The target is a NUDIX hydrolase from Bacillales.

Target sequence: MPISEYYRSLRNRAGSELLMVPSVAAVIRNEEGGILLLRKGGEQLWGLPAGAIEPGETPSRALRREVFEETGLMVNPLRIIGVFGGEKYTYEYINGDRVQYSVIVFECSIVKGTLRSVDGEAEELVFFNEEEFPELTIPYPREMFRGDSAADRAIFE

Starting binder: DDEFLEELDAFFEEIMSRAEYPDVAAAFRRAFKKMRREYRDDGGVSEEAFERFKEQMRDYLEYMEEFQ

In silico complex, binder last:
Amino acid sequence: MPISEYYRSLRNRAGSELLMVPSVAAVIRNEEGGILLLRKGGEQLWGLPAGAIEPGETPSRALRREVFEETGLMVNPLRIIGVFGGEKYTYEYINGDRVQYSVIVFECSIVKGTLRSVDGEAEELVFFNEEEFPELTIPYPREMFRGDSAADRAIFE
Amino acid sequence: DDEFLEELDAFFEEIMSRAEYPDVAAAFRRAFKKMRREYRDDGGVSEEAFERFKEQMRDYLEYMEEFQ
């Protein structure tokens, strides 16, 4: 995921200290119920289309932007599946930099677009069915990915 | 004198003139930077690829305008 000028500047000032990063992620299903995941070049684990909220953005606008940039798709956010955060959402980069994510996860439908990474970061973009769902970089709970559109409450932690 | 880069710059100015929000403007800057890099690294960009890129940018602009 490309780092923005804002977050790059913040990291430069903070050194390797832990940064708290407000983020959004998208669960995008195709007609077969498969969930869109991406894998960045050189990485082994899969992830949701996701990214940091930039200064001035609302979460839904950040979601629309990140999905477009990473996947080429334009989506309609339908509902909040959940809000996740805390210690287990801490990631340490190889260079020792640390981030802790607070993530709003949206359920989305596809409006239009051709599946293609616009920012060039993703090496693969694949819809996975539940039977073949891979290990993710971020440890979202499995119930988040169930096709239960009748759920009346978002998951929160 | 590079005609592709001149066309790309003209298209960039057109799109940016309509990008009212900073988040949309930032997304376009990243996309155009990537297109410029592709041109340099691959020794060119096909007419078909550039037309698809332009359509994609216009679609995204219209899409984001609906959700202002």

None of these binders has been made or tested; all structures and binding effects are computed predictions.

## Variant 1: Tyr60Phe

What does removing a hydroxyl from binder helix 3 do?

Prediction: Computed binding goes up sharply, and Tyr60Phe becomes the running best. The ring stays against target Phe68 and now also meets Arg65. This patch probably prefers a ring without a polar tip.

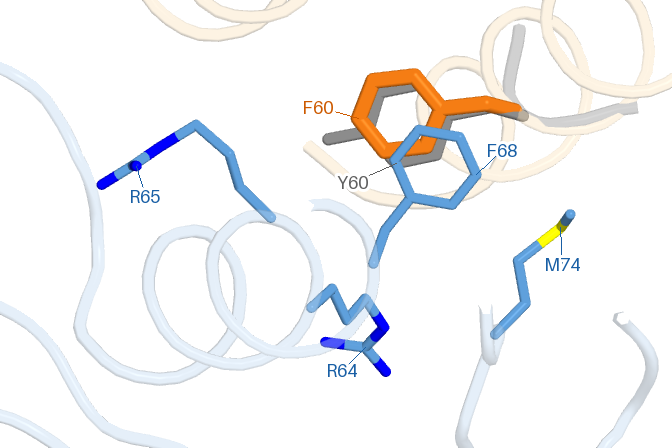
Tyr60Phe, with the old side chain gray, the new one orange, and target residues including Arg65 and Phe68 blue. These views use one predicted model apiece and draw its polar contacts as dashes; some don't hold up in repeat predictions, and the text doesn't count them.

## Variant 2: Lys34Gln

What if this helix 2 lysine loses its charge?

Prediction: Lys34Gln ranks better and is carried forward. Glutamine keeps the contacts with target Asp119 and Gly120, adds Val118, and likely relieves repulsion from target Arg116.

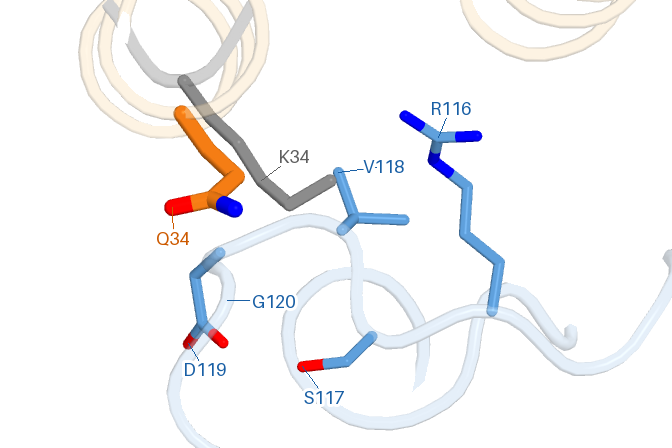
Lys34Gln beside target Arg116, Val118, Asp119 and Gly120.

## Variant 3: Ala27Val

How does a branched side chain fare here in helix 2?

Prediction: Ala27Val ranks about the same and is not kept. Alanine touches target Arg65 and Glu69, while valine touches Arg65 and Phe68, apparently an even trade.

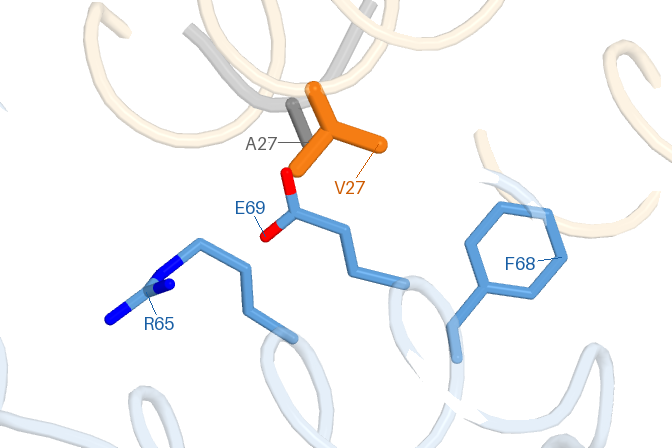
Ala27Val with target Arg65, Phe68 and Glu69.

## Variant 4: Val24Thr

Does adding a hydroxyl in helix 2 matter?

Prediction: Computed binding holds roughly steady with Val24Thr, so the running best stands. Valine only grazes target Arg61; threonine hydrogen-bonds to it, without evident benefit.

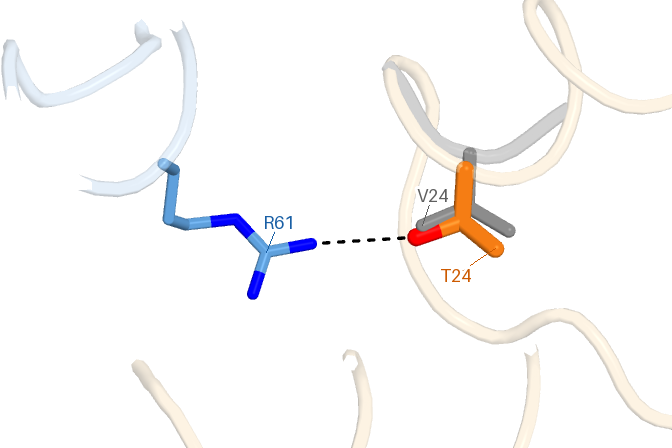
Val24Thr next to target Arg61.

## Variant 5: Asp23Tyr

What happens when a ring replaces this helix 2 acid?

Prediction: Asp23Tyr has lower predicted affinity. Tyrosine lies against target Glu54, Pro55 and Glu57 and hydrogen-bonds to the Pro55 backbone. That seems too little to replace aspartate's salt bridge with target Arg61 and binder Met64's backbone hydrogen bond to the same arginine.

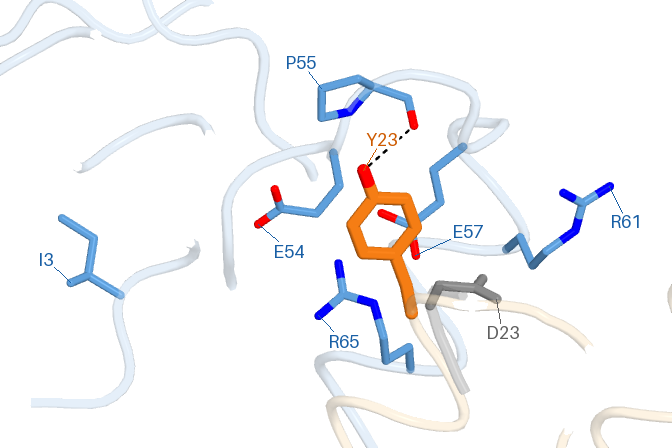
Asp23Tyr among target Glu54, Pro55, Glu57 and Arg61.

## Variant 6: Asp23Gly

And if that side chain is removed?

Prediction: Asp23Gly ranks far worse. Both links to target Arg61 disappear again, and glycine merely brushes target Glu54, Glu57 and Arg65. Its flexibility may also loosen the helix.

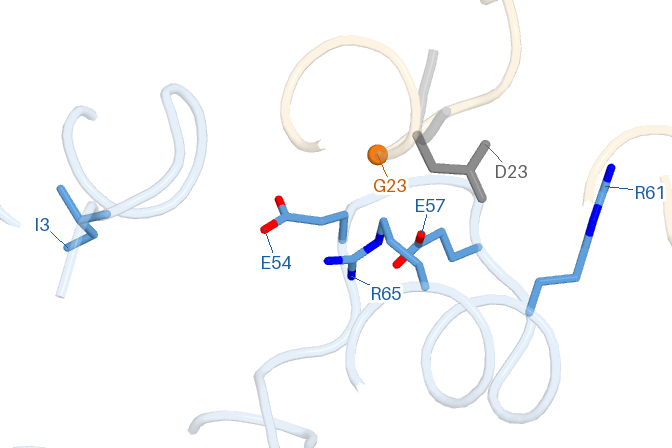
Asp23Gly with target Glu54, Glu57, Arg61 and Arg65.

## Variant 7: Val24Thr, Phe53Trp, Phe67His

How do mutations in helix 2, helix 3 and the end loop combine?

Prediction: The variant is more likely to bind, by the model, and all three mutations enter the running best. Thr24 hydrogen-bonds to target Arg61. Trp53 rests against target Arg116, which phenylalanine hardly reaches, and binder Gln56 gains a hydrogen bond to that arginine. His67 retains the contact with target Arg64 and adds a backbone hydrogen bond to Arg61. A broad ring suits arginine's flat charged group, but this variant cannot assign credit to one mutation.

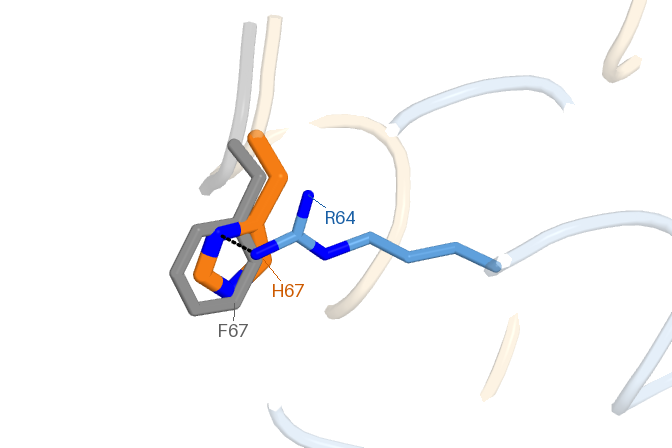
Phe67His beside target Arg64.

## Variant 8: Tyr21Met, Gln34Asn, Gln56His

What follows from changing a loop residue and two helical glutamines?

Prediction: The ranking hardly moves, and none is kept. Met21 touches target Arg61, as tyrosine does. Asn34 hydrogen-bonds to the target Val118 backbone but loses Gly120. His56 keeps target Phe68 and Gly72 but lacks glutamine's hydrogen bonds to Thr114 and Arg116. Gains and losses may cancel.

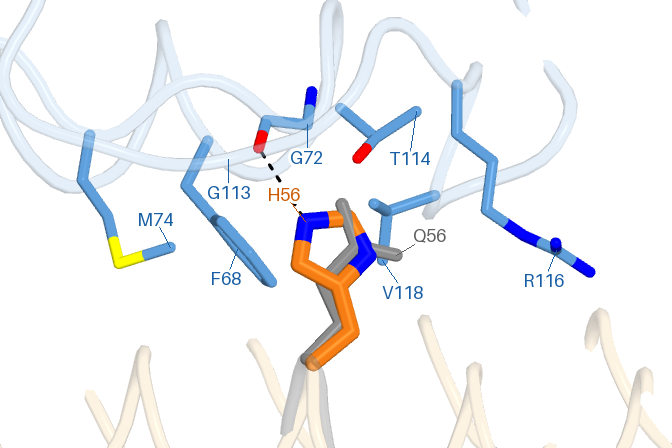
Gln56His with target Phe68, Gly72, Thr114 and Arg116.

## Variant 9: Phe60Met

How does a flexible chain compare with the helix 3 ring?

Prediction: Computed binding goes down steeply with Phe60Met. Methionine still touches target Phe68 but exchanges Arg65 for Met74, and binder Thr24 and Met64 lose their hydrogen bonds to target Arg61. The rigid ring may help seat both helices.

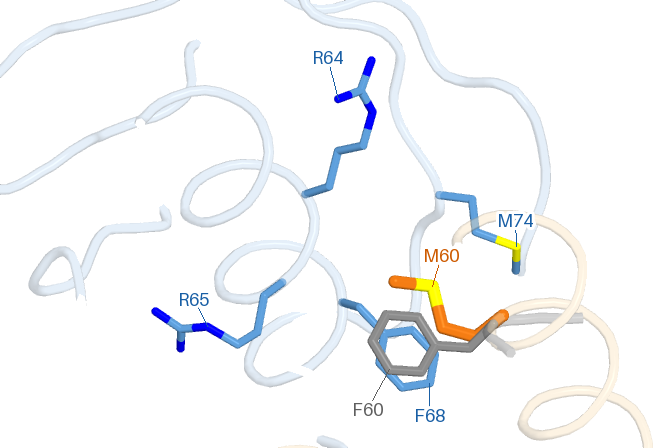
Phe60Met with target Arg65, Phe68 and Met74.

## Variant 10: Met64Glu

What does an acid in helix 3 do beside the target's arginines?

Prediction: Met64Glu ranks worse. Glutamate forms a salt bridge with target Arg64 but gives up methionine's close fit against Arg64 and Arg65. Binder positions 24, 64 and 67 also lose hydrogen bonds to target Arg61. Fit appears to outweigh charge pairing here.

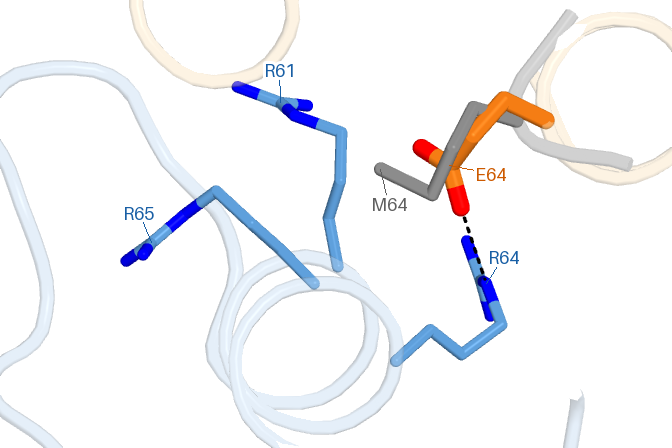
Met64Glu facing target Arg61, Arg64 and Arg65.

## Variant 11: Gln68Tyr

What if the binder ends in an aromatic residue?

Prediction: Gln68Tyr leaves predicted affinity essentially unchanged and is not adopted. A backbone hydrogen bond to target Thr58 gives way to a glancing contact with Arg61, suggesting that this loop position contributes little.

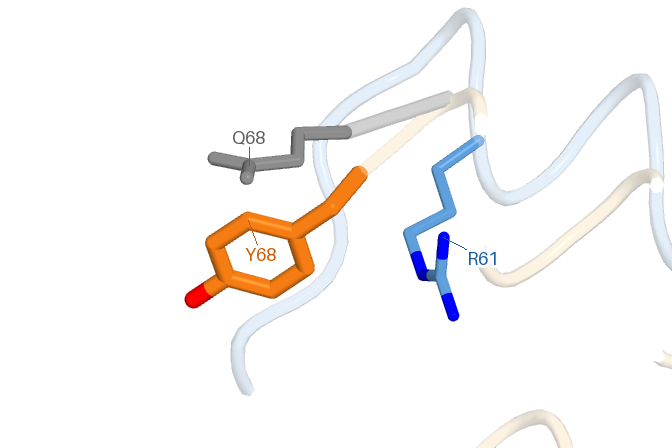
Gln68Tyr near target Arg61.

## Variant 12: Ala31Leu, Glu38Ile, Trp53Leu

How do branched hydrophobic residues fare across helices 2 and 3?

Prediction: By the model, this variant is much less likely to bind. Leu31 reaches target Glu69, which loses its salt bridge with binder Arg30. Ile38 cannot reproduce glutamate's salt bridge with target Arg116, and Leu53 leaves that arginine without finding another lasting partner. Any of these losses could contribute.

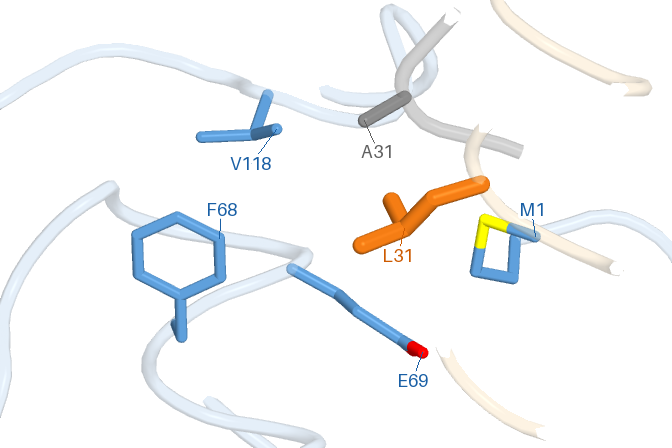
Ala31Leu with target Phe68, Glu69 and Val118.

## Variant 13: Asp59Asn

Does neutralizing this helix 3 acid matter?

Prediction: Asp59Asn ranks about level, leaving the running best in place. Asparagine still lies against target Met74 and Lys112. The salt bridge to Lys112 goes, as does binder Gln56's hydrogen bond to target Arg116, so neither seems essential.

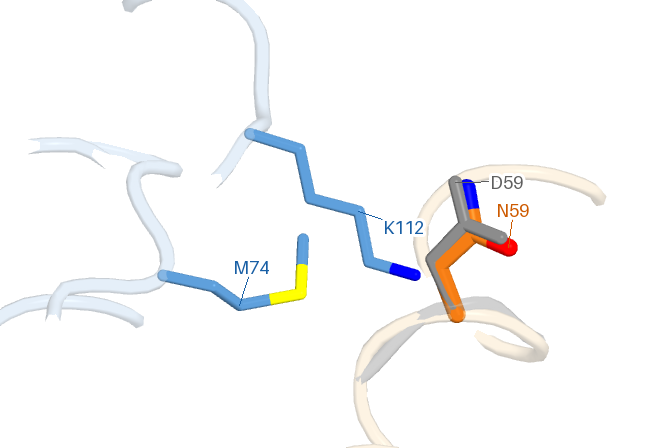
Asp59Asn beside target Met74 and Lys112.

## Variant 14: Asp23Thr, Arg30Val, Phe60Val

What if compact branched residues replace two helix 2 charges and a helix 3 ring?

Prediction: Predicted affinity is far lower. Thr23 loses the salt bridge to target Arg61. Val30 touches target Glu69 but cannot pair with its charge, and Val60 trades target Arg65 for Met74. Earlier variants cast suspicion on positions 23 and 60, though their shares cannot be separated here.

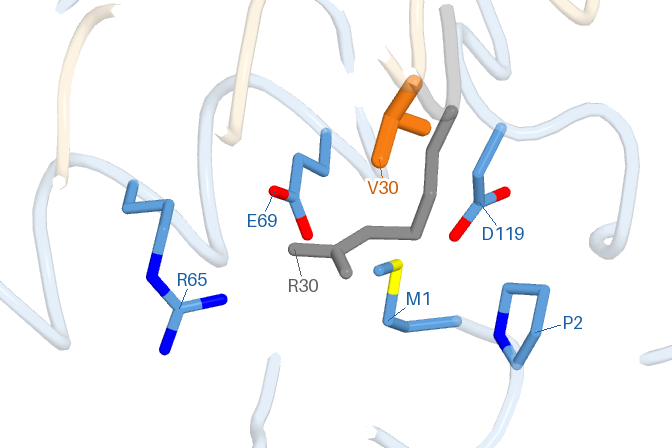
Arg30Val with target Met1, Pro2, Arg65, Glu69 and Asp119.

## Variant 15: His67Phe

What does restoring phenylalanine in the end loop do?

Prediction: Computed binding is about the same with His67Phe, so histidine stays. Both rings meet target Arg64, and both residues make the backbone hydrogen bond to Arg61. With Val24Thr also neutral alone, Trp53 is the likeliest source of variant 7's gain, though the mutations may cooperate.

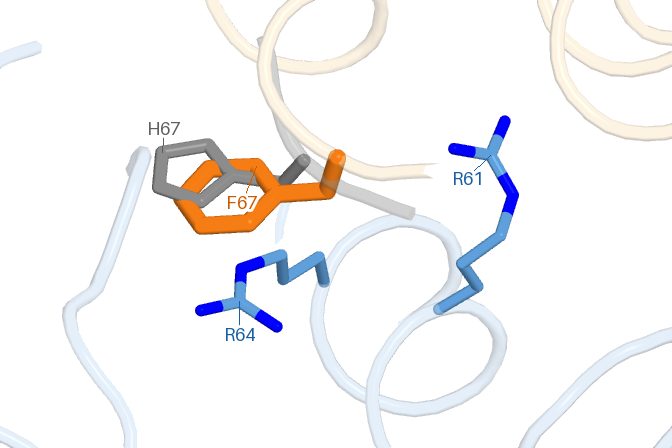
His67Phe with target Arg61 and Arg64.

## Variant 16: Phe60Trp

How does a larger ring fare in helix 3?

Prediction: Phe60Trp ranks worse. Tryptophan keeps target Arg65 and Phe68 and adds Met74, but its bulk may displace other binder residues: Gln34 loses target Val118, Tyr63 no longer nestles against target Val75, and Met64 loses its backbone hydrogen bond to target Arg61.

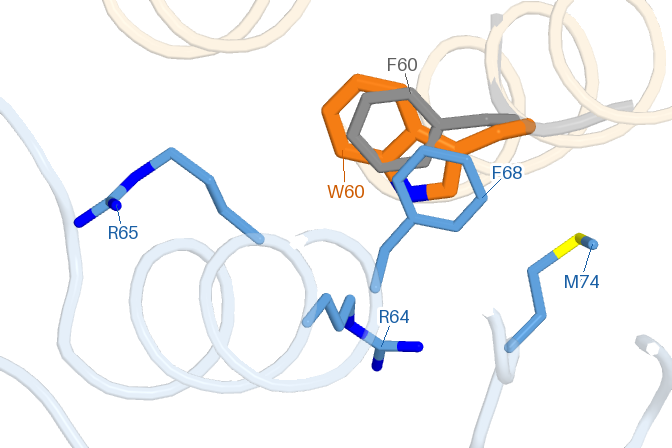
Phe60Trp among target Arg64, Arg65, Phe68 and Met74.

## Variant 17: Ala27Arg

What happens with a long, positive side chain in helix 2?

Prediction: Ala27Arg sends computed binding far down. Alanine's contacts with target Arg65 and Glu69 vanish, and the new charge sits near target Arg61, which loses its contact with binder Tyr21. Repulsion and crowding are both plausible causes.

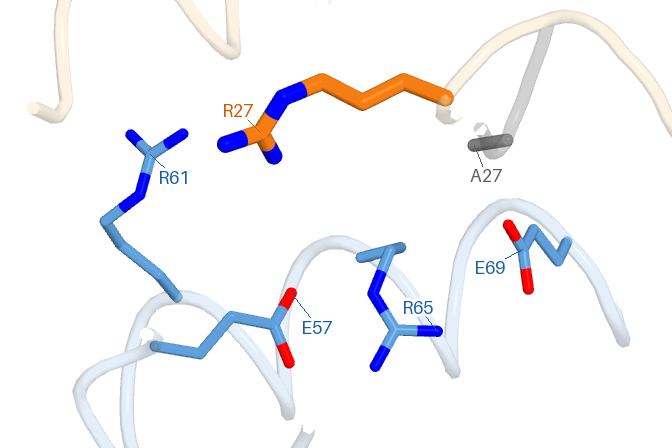
Ala27Arg with target Glu57, Arg61, Arg65 and Glu69.

## What this target wants

The best design overall is variant 7, which carries Val24Thr, Lys34Gln, Phe53Trp, Tyr60Phe and Phe67His. It ranks far better than the start, and its interface is predicted with confidence.

Final binder: DDEFLEELDAFFEEIMSRAEYPDTAAAFRRAFKQMRREYRDDGGVSEEAFERWKEQMRDFLEYMEEHQ

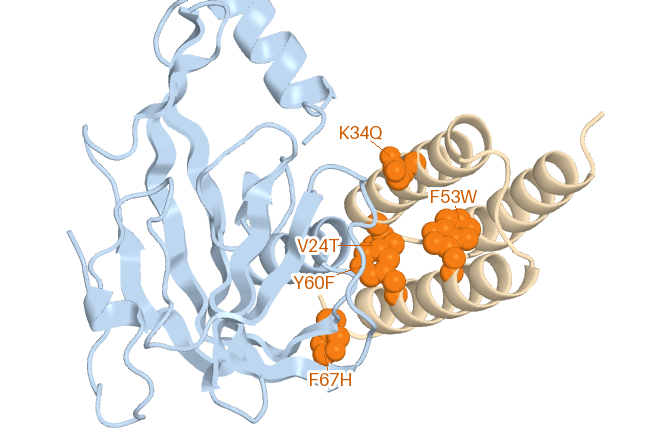
The final complex, with the target pale blue, the binder pale orange and the mutated side chains as orange spheres.

The predictions favor phenylalanine at binder position 60, against target Arg65 and Phe68, over tyrosine, methionine or tryptophan. They also favor Asp23 paired with target Arg61, and Met64 lying along target Arg64 and Arg65. Near target Arg116, neutral Gln34 is preferred to lysine, and Trp53 probably helps. Support for the salt bridges from binder Arg30 and Glu38 comes only from combined mutations, while positions 24, 59, 67 and 68 tolerate the alternatives tried.

For higher predicted affinity, keep binder position 27 small, avoid positive charges at 27 and 34, and be wary of new contacts that cost the existing links to target Arg61.